Target, large ribosomal subunit protein uL18: MKVDRKTATHRRHQRIRRKIAGTPEQPRLAVYRSNRHIYAQVIDDVHQRTLVAASTLEAPLRSGEEGTATCEAATAVGRLVAERAKEKGITAVVFDRGGKLYHGRVKAVADAAREAGLDF

Starting binder: QSFDDIFDNFMEELYKRFKPEEESPAAMGMITRMYLSLSPEQREQFLEMLGGVKGLSKEVILQRMRNYLKSQ

Folding the sequences together gives this model.
Amino acid sequence: MKVDRKTATHRRHQRIRRKIAGTPEQPRLAVYRSNRHIYAQVIDDVHQRTLVAASTLEAPLRSGEEGTATCEAATAVGRLVAERAKEKGITAVVFDRGGKLYHGRVKAVADAAREAGLDF
Amino acid sequence: QSFDDIFDNFMEELYKRFKPEEESPAAMGMITRMYLSLSPEQREQFLEMLGGVKGLSKEVILQRMRNYLKSQ
Repeated sequence: MKVDRKTATHRRHQRIRRKIAGTPEQPRLAVYRSNRHIYAQVIDDVHQRTLVAASTLEAPLRSGEEGTATCEAATAVGRLVAERAKEKGITAVVFDRGGKLYHGRVKAVADAAREAGLDF
Repeated sequence: QSFDDIFDNFMEELYKRFKPEEESPAAMGMITRMYLSLSPEQREQFLEMLGGVKGLSKEVILQRMRNYLKSQ
């Protein structure tokens, strides 16, 4: 039985965005910007766990204080999160731009993660 | 002082004490105390921003806070 009552009502609560969810085999690379910081996480949505993370809160990336929200900082975050993912054997991800447009700092994270070897 | 600054200050303190991957009662306690200290409007902003950082929905965060409070 693939459908019991849904067909009769034609009411359809959409599945959350076809492929925004991550799995252990293809986790979700999520990016968030605050005013001062940039965060990237690789998330297993089946188990609701962060597998790896990187952000401008970390000492290697938190050097200039005012420079933690730039495209250069975003590139460093993207490289670092991708390197950490690969150390755990993660190479394929689905990218989640968090409702933001694909440009600027979000794009910088994604581009750097691809250059560091993540496939998405 | 804007709420964005308040949030960034909170996250700096949180990640000074706990790893981003850490799911401990102590980390959840710090998050829950911050949330309860906020006005209703700031609570909504906090959930949106924390959900963005953690990659979690507002509903998941709220459920985790409820679970923490129930376990006290």

The site spans several target strands and neighbouring loops. The binder's acidic first helix lies along the target's Ser34–His37 loop, reaching Tyr39, Leu57 and Arg62. Its third helix meets target Tyr32, Tyr39 and Gln41, and its fourth meets target Gln48. All structures and binding changes here come from computation, not measurement. Each candidate is built on and compared with the reference, the best design so far.

## Candidate 1: position 9

Aspartate goes in place of Asn9, which hydrogen-bonds to target Arg36. The mutation is predicted to weaken binding. Asp9 forms a salt bridge with Arg36, but the binder shifts and its Val53 loses target Tyr32 and Gln41, perhaps outweighing the gain in this background.

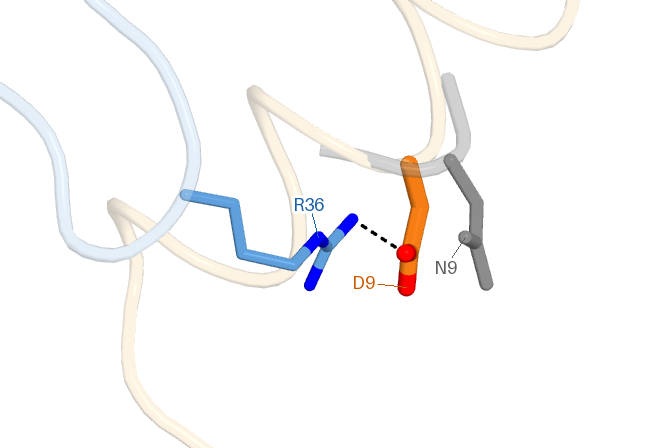
Aspartate in place of Asn9 beside Arg36, with the old side chain gray, the new one orange and target residues blue. Dashes in these pictures mark polar contacts in a single prediction; a bond that most other predictions lack is treated as absent in the text.

## Candidate 2: position 12

Lysine goes in place of Glu12, which salt-bridges target Arg36 and Arg62, hydrogen-bonds to His37 and touches Leu57. The computed verdict is an improved binder, and this becomes the reference. Lys12 keeps only Leu57 and sits near the like-charged Arg62, so its contacts don't explain the gain. Binder Asp8, now engaging target His37 and Tyr39, may compensate.

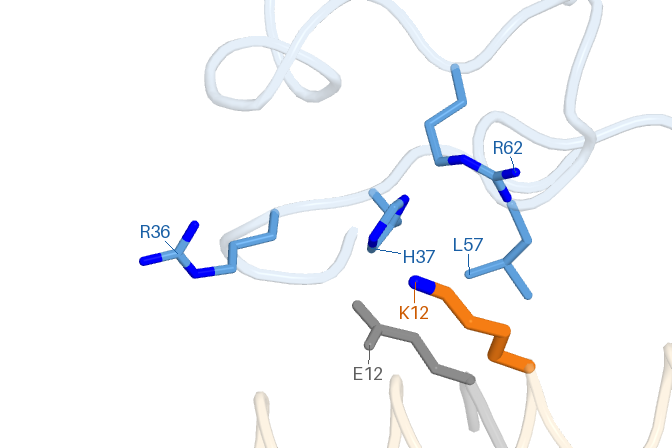
Lysine in place of Glu12, with target Arg36, His37, Leu57 and Arg62.

## Candidate 3: positions 19, 24 and 49

This has serine in place of Lys19, aspartate in place of Ser24 and histidine in place of Met49. Only Met49 touches the target, at Tyr32. The candidate should come out far behind the reference. No new side chain makes steady contact, and the binder shifts, losing target Thr50 and Val53's bond to target Gln41. No single mutation can be blamed.

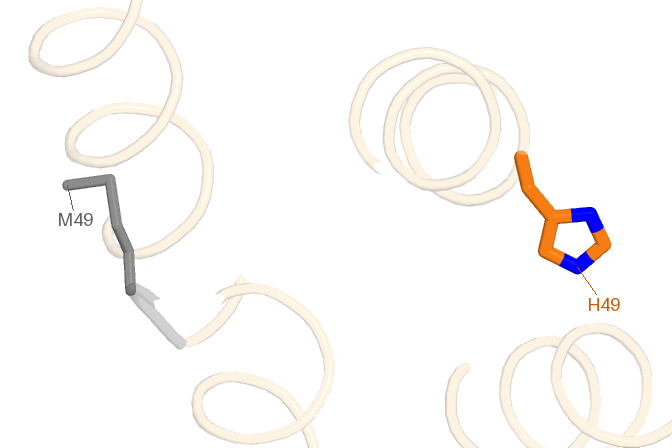
Histidine in place of Met49, with the reference overlaid on the candidate's pose.

## Candidate 4: position 4

Glutamate goes in place of Asp4, which hydrogen-bonds to the side chain and backbone of target Asn35. Predicted affinity holds. The longer acid makes the same contacts, and the reference keeps aspartate.

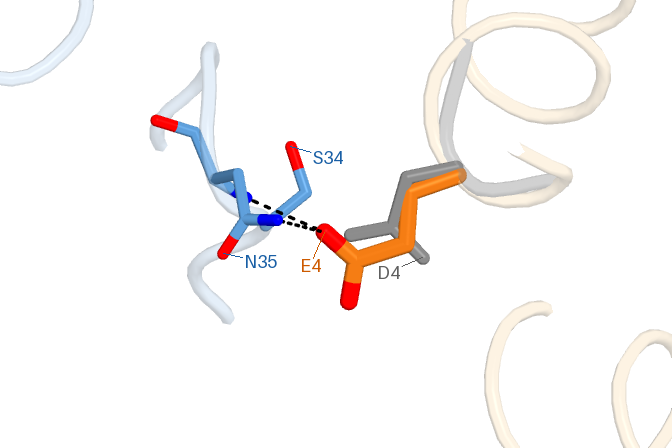
Glutamate in place of Asp4, with target Ser34 and Asn35.

## Candidate 5: positions 12, 40, 49 and 63

Glutamate goes in place of Lys12, Pro40 and Gln63, and glutamine in place of Met49. Lys12 touches target Leu57 and Met49 target Tyr32; the others make no steady contact. The set is predicted to weaken binding greatly. Glu12 regains target Arg36 and His37, but Gln49 loses Tyr32 and the binder docks differently. The cause cannot be isolated.

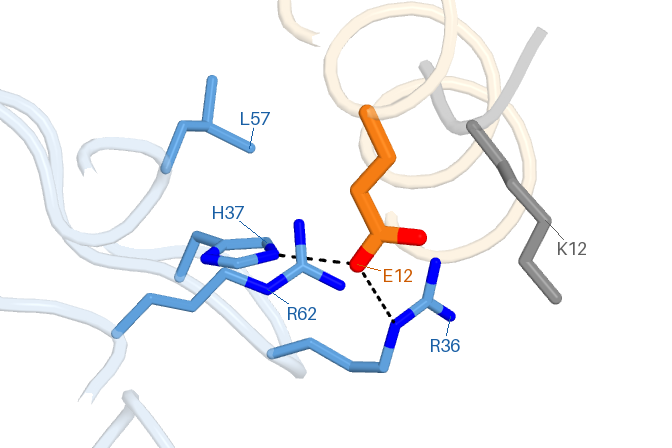
Glutamate in place of Lys12, with target Arg36, His37, Leu57 and Arg62 and the reference overlaid on the candidate's pose.

## Candidate 6: position 23

Tryptophan goes in place of Glu23, a loop residue resting against target Arg49. The modelled verdict is a severely impaired binder. No reliable docking emerges; possibly the bulky ring fits poorly where a flexible acid suited the arginine.

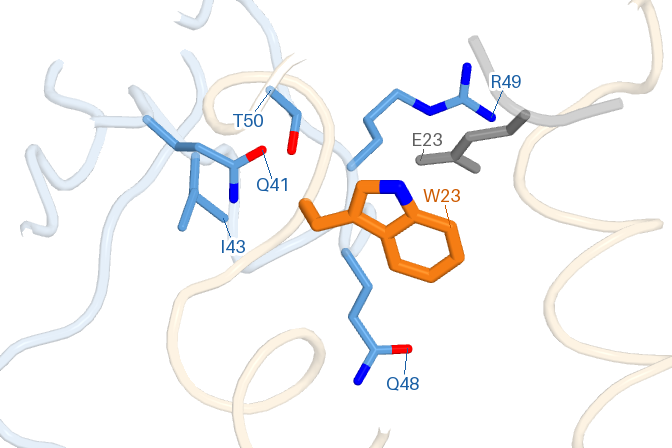
Tryptophan in place of Glu23, overlaid on the reference pose, with target Gln41, Ile43, Gln48, Arg49 and Thr50.

## Candidate 7: positions 11, 12 and 15

Phenylalanine goes in place of Met11, which contacts target Tyr39, and glutamine in place of both Lys12 and Tyr15, which contact target Leu57. This should fall far behind the reference. The binder shifts, and all three replacements only graze the target. Loosening the cover over hydrophobic Tyr39 and Leu57 is a plausible cause.

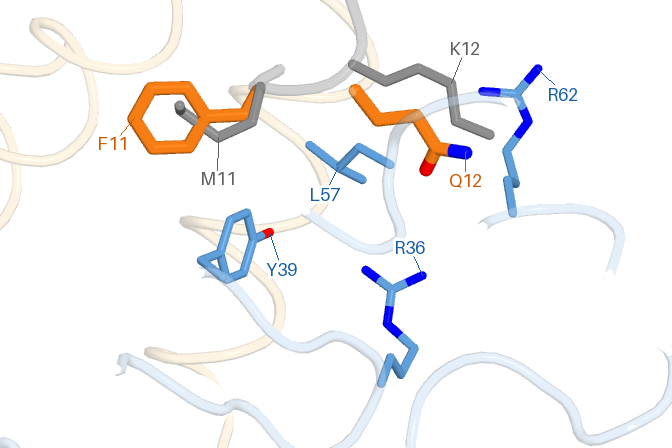
Glutamine in place of Lys12 and phenylalanine in place of Met11, with target Arg36, Tyr39, Leu57 and Arg62.

## Candidate 8: positions 4, 12 and 53

Glutamate goes in place of Asp4 and Lys12, which touch target Asn35 and Leu57 respectively. Alanine goes in place of Val53, which lies against target Tyr32 and Tyr39 and bonds to Gln41 through its backbone. Predicted affinity increases, and all three carry forward.

Glu12 recovers both salt bridges and its His37 bond, while binder Asp8 and Asn9 return to target Arg36. Ala53 keeps valine's contacts, perhaps letting the helix sit closer. Binder Met49 loses Tyr32, so that contact appears dispensable. Glu4 alone was neutral and lysine earlier beat Glu12, which hints at Ala53 or the combination without isolating either.

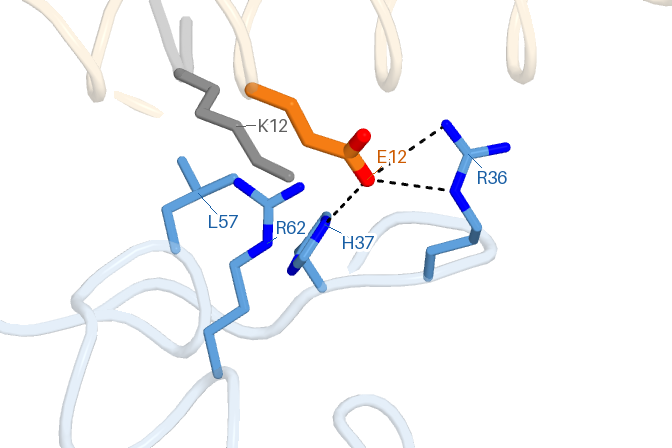
Glutamate in place of Lys12, with target Arg36, His37, Leu57 and Arg62.

## Candidate 9: position 15

Histidine goes in place of Tyr15, which contacts target Leu57. This leaves predicted binding much as it is, and the reference stands. His15 keeps Leu57 and also touches target Glu58, so a smaller ring seems sufficient.

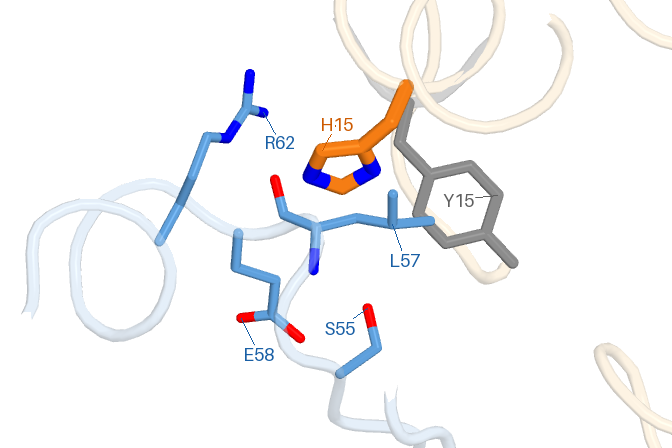
Histidine in place of Tyr15, with target Ser55, Leu57, Glu58 and Arg62.

## Candidate 10: positions 15, 53, 54 and 60

This has methionine in place of Tyr15, isoleucine in place of Ala53, glutamate in place of Lys54 and glutamine in place of Val60. Tyr15 touches target Leu57, Ala53 the two tyrosines and Gln41, and Val60 Gln48; Lys54 only brushes the target. The computed verdict is an impaired binder.

Met15 keeps Leu57 and Glu54 finds target Arg17, but Ile53 moves to target Asp45 and Gln48. Gln60 loses contact, and binder Gly55 loses its backbone bond to target Arg28. Isoleucine may be too large for alanine's seat.

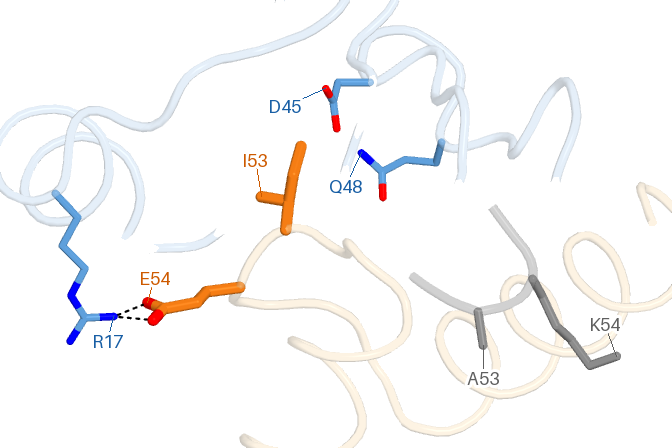
Isoleucine in place of Ala53 and glutamate in place of Lys54, with target Arg17, Asp45 and Gln48 and the reference overlaid on the candidate's pose.

## Candidate 11: positions 9, 15, 27 and 51

Aspartate goes in place of Asn9, which bonds to target Arg36, and histidine in place of Tyr15, which touches target Leu57. Away from steady contact, serine goes in place of Ala27 and alanine in place of Gly51. This should come out ahead, and it becomes the reference.

Asp9 salt-bridges Arg36, this time without displacing the third helix, and His15 keeps Leu57. Ser27 and Ala51 make no steady contact, though alanine might stabilize its helix. Since Asp9 alone hurt earlier, its value probably depends on context.

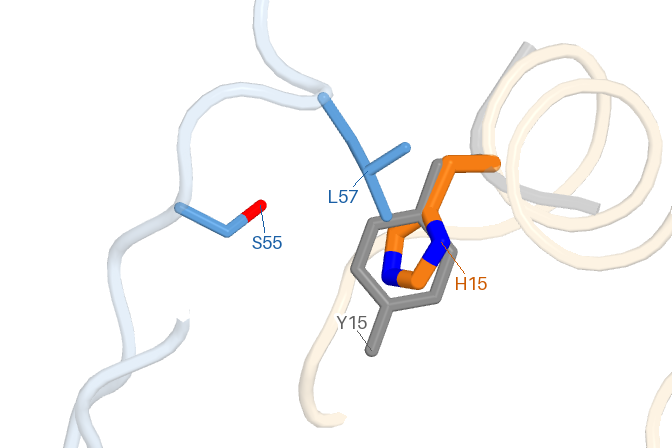
Histidine in place of Tyr15, with target Ser55 and Leu57.

## Candidate 12: positions 20, 36 and 63

Aspartate goes in place of Pro20, methionine in place of Leu36 and glutamate in place of Gln63. Only Pro20 reaches the target, grazing its Ala53 and Glu58. Predicted affinity holds, as does the reference. None of the replacements makes steady contact, and binder Glu21 leaves target Thr50 without evident cost.

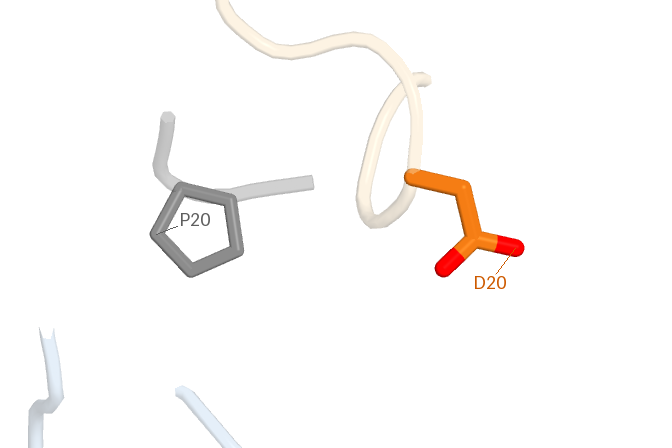
Aspartate in place of Pro20, with the reference overlaid on the candidate's pose.

## Candidate 13: positions 5, 21, 53 and 54

This has leucine in place of Asp5, arginine in place of Glu21, isoleucine in place of Ala53 and tyrosine in place of Lys54. Asp5 salt-bridges target Arg36, Glu21 touches Thr50, Ala53 meets the tyrosines and Gln41, and Lys54 makes glancing contacts. Together they are predicted to weaken binding sharply. The binder finds no dependable placement. Removing a salt bridge while crowding the third helix's contact could account for that.

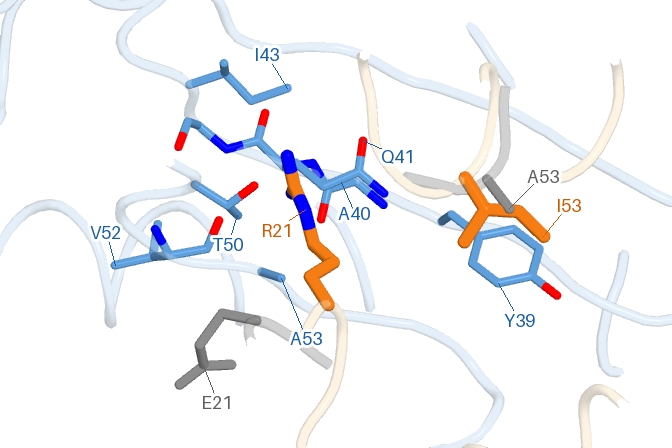
Isoleucine in place of Ala53 and arginine in place of Glu21, overlaid on the reference pose, with target Tyr39 to Ile43, Thr50, Val52 and Ala53.

## Candidate 14: position 36

Methionine goes in place of the binder's Leu36, which has no steady target contact. The modelled verdict is an equivalent binder, so leucine stays. Met36 also remains clear of the target. Binder Glu12 loses target Arg62, suggesting that this bridge is not critical.

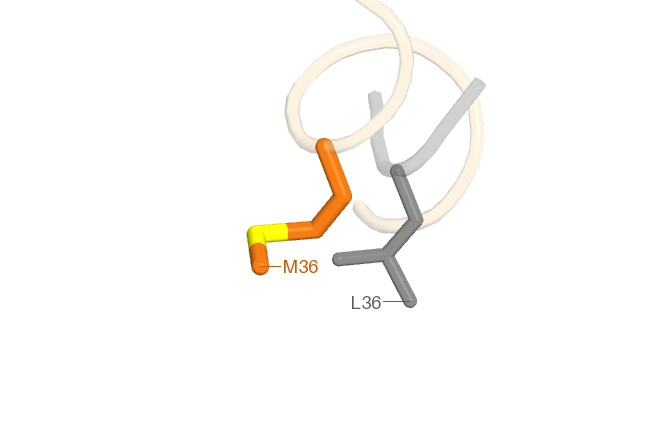
Methionine in place of the binder's Leu36.

## Candidate 15: position 34

Phenylalanine goes in place of the binder's Met34, also outside the interface. It should come out level with the reference, which is retained. The ring gains no contact, presumably why little changes.

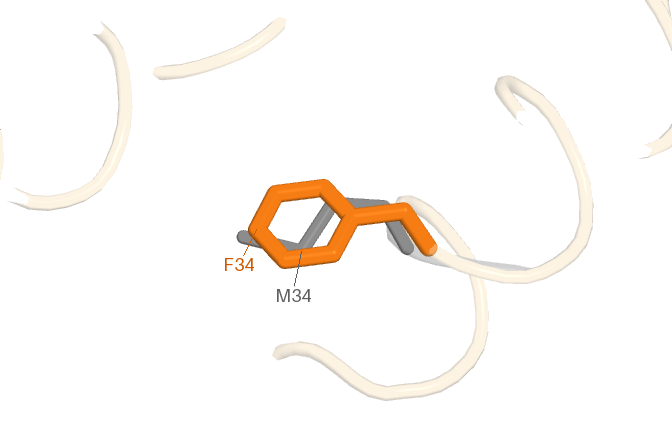
Phenylalanine in place of the binder's Met34.

## Candidate 16: position 20

Aspartate alone goes in place of Pro20, which skims target Ala53 and Glu58. Predicted affinity is essentially unchanged, and proline stays. Asp20 makes no steady contact and binder Glu21 again leaves target Thr50, so both contacts look peripheral.

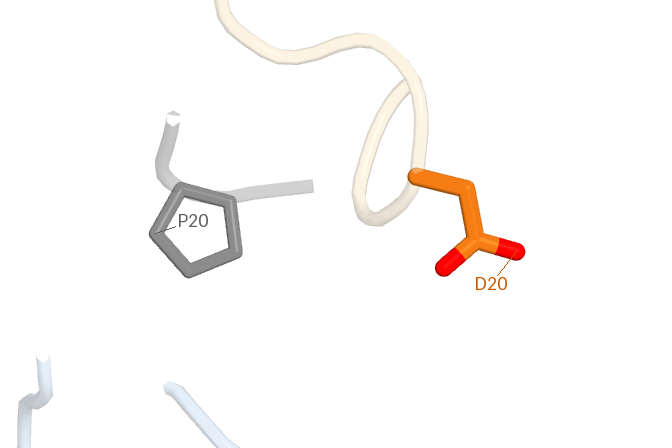
Aspartate in place of Pro20, with the reference overlaid on the candidate's pose.

## What the target wants

Candidate 11 is the best overall: QSFEDIFDDFMEELHKRFKPEEESPASMGMITRMYLSLSPEQREQFLEMLAGAKGLSKEVILQRMRNYLKSQ

It differs from the start at Glu4, Asp9, His15, Ser27, Ala51 and Ala53, and is predicted to bind far better, with a confidently modelled interface.

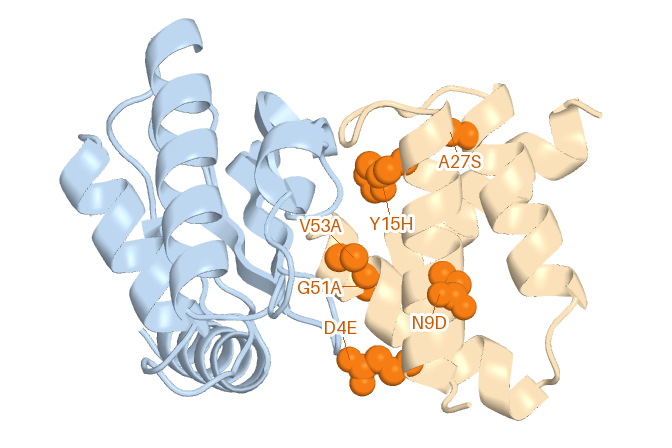
The final complex, with the target pale blue, the binder pale orange and side chains that differ from the start as orange spheres.

The predictions favor an acidic first helix. Either acid serves at position 4 against target Asn35, while Asp5, Asp8, Asp9 and Glu12 surround target Arg36. Charge pairing alone is an unreliable guide, since the preferences at positions 9 and 12 vary with the accompanying mutations. Met11 and a ring at position 15, tyrosine or histidine, cover target Tyr39 and Leu57.

At the other contact, the predictions favor a small side chain at position 53 against target Tyr32 and Tyr39. Backbone bonds from binder Ala53 and Gly55 hold target Gln41 and Arg28, while Val60 and Arg64 meet target Gln48. Positions 20, 34 and 36 tolerate the replacements tried.

The clearest thing to avoid is tryptophan at position 23. Isoleucine at 53, polar replacements for Met49 or Val60, leucine at 5 and changing 11, 12 and 15 together also accompany predicted losses, though none of those mutations was tried alone.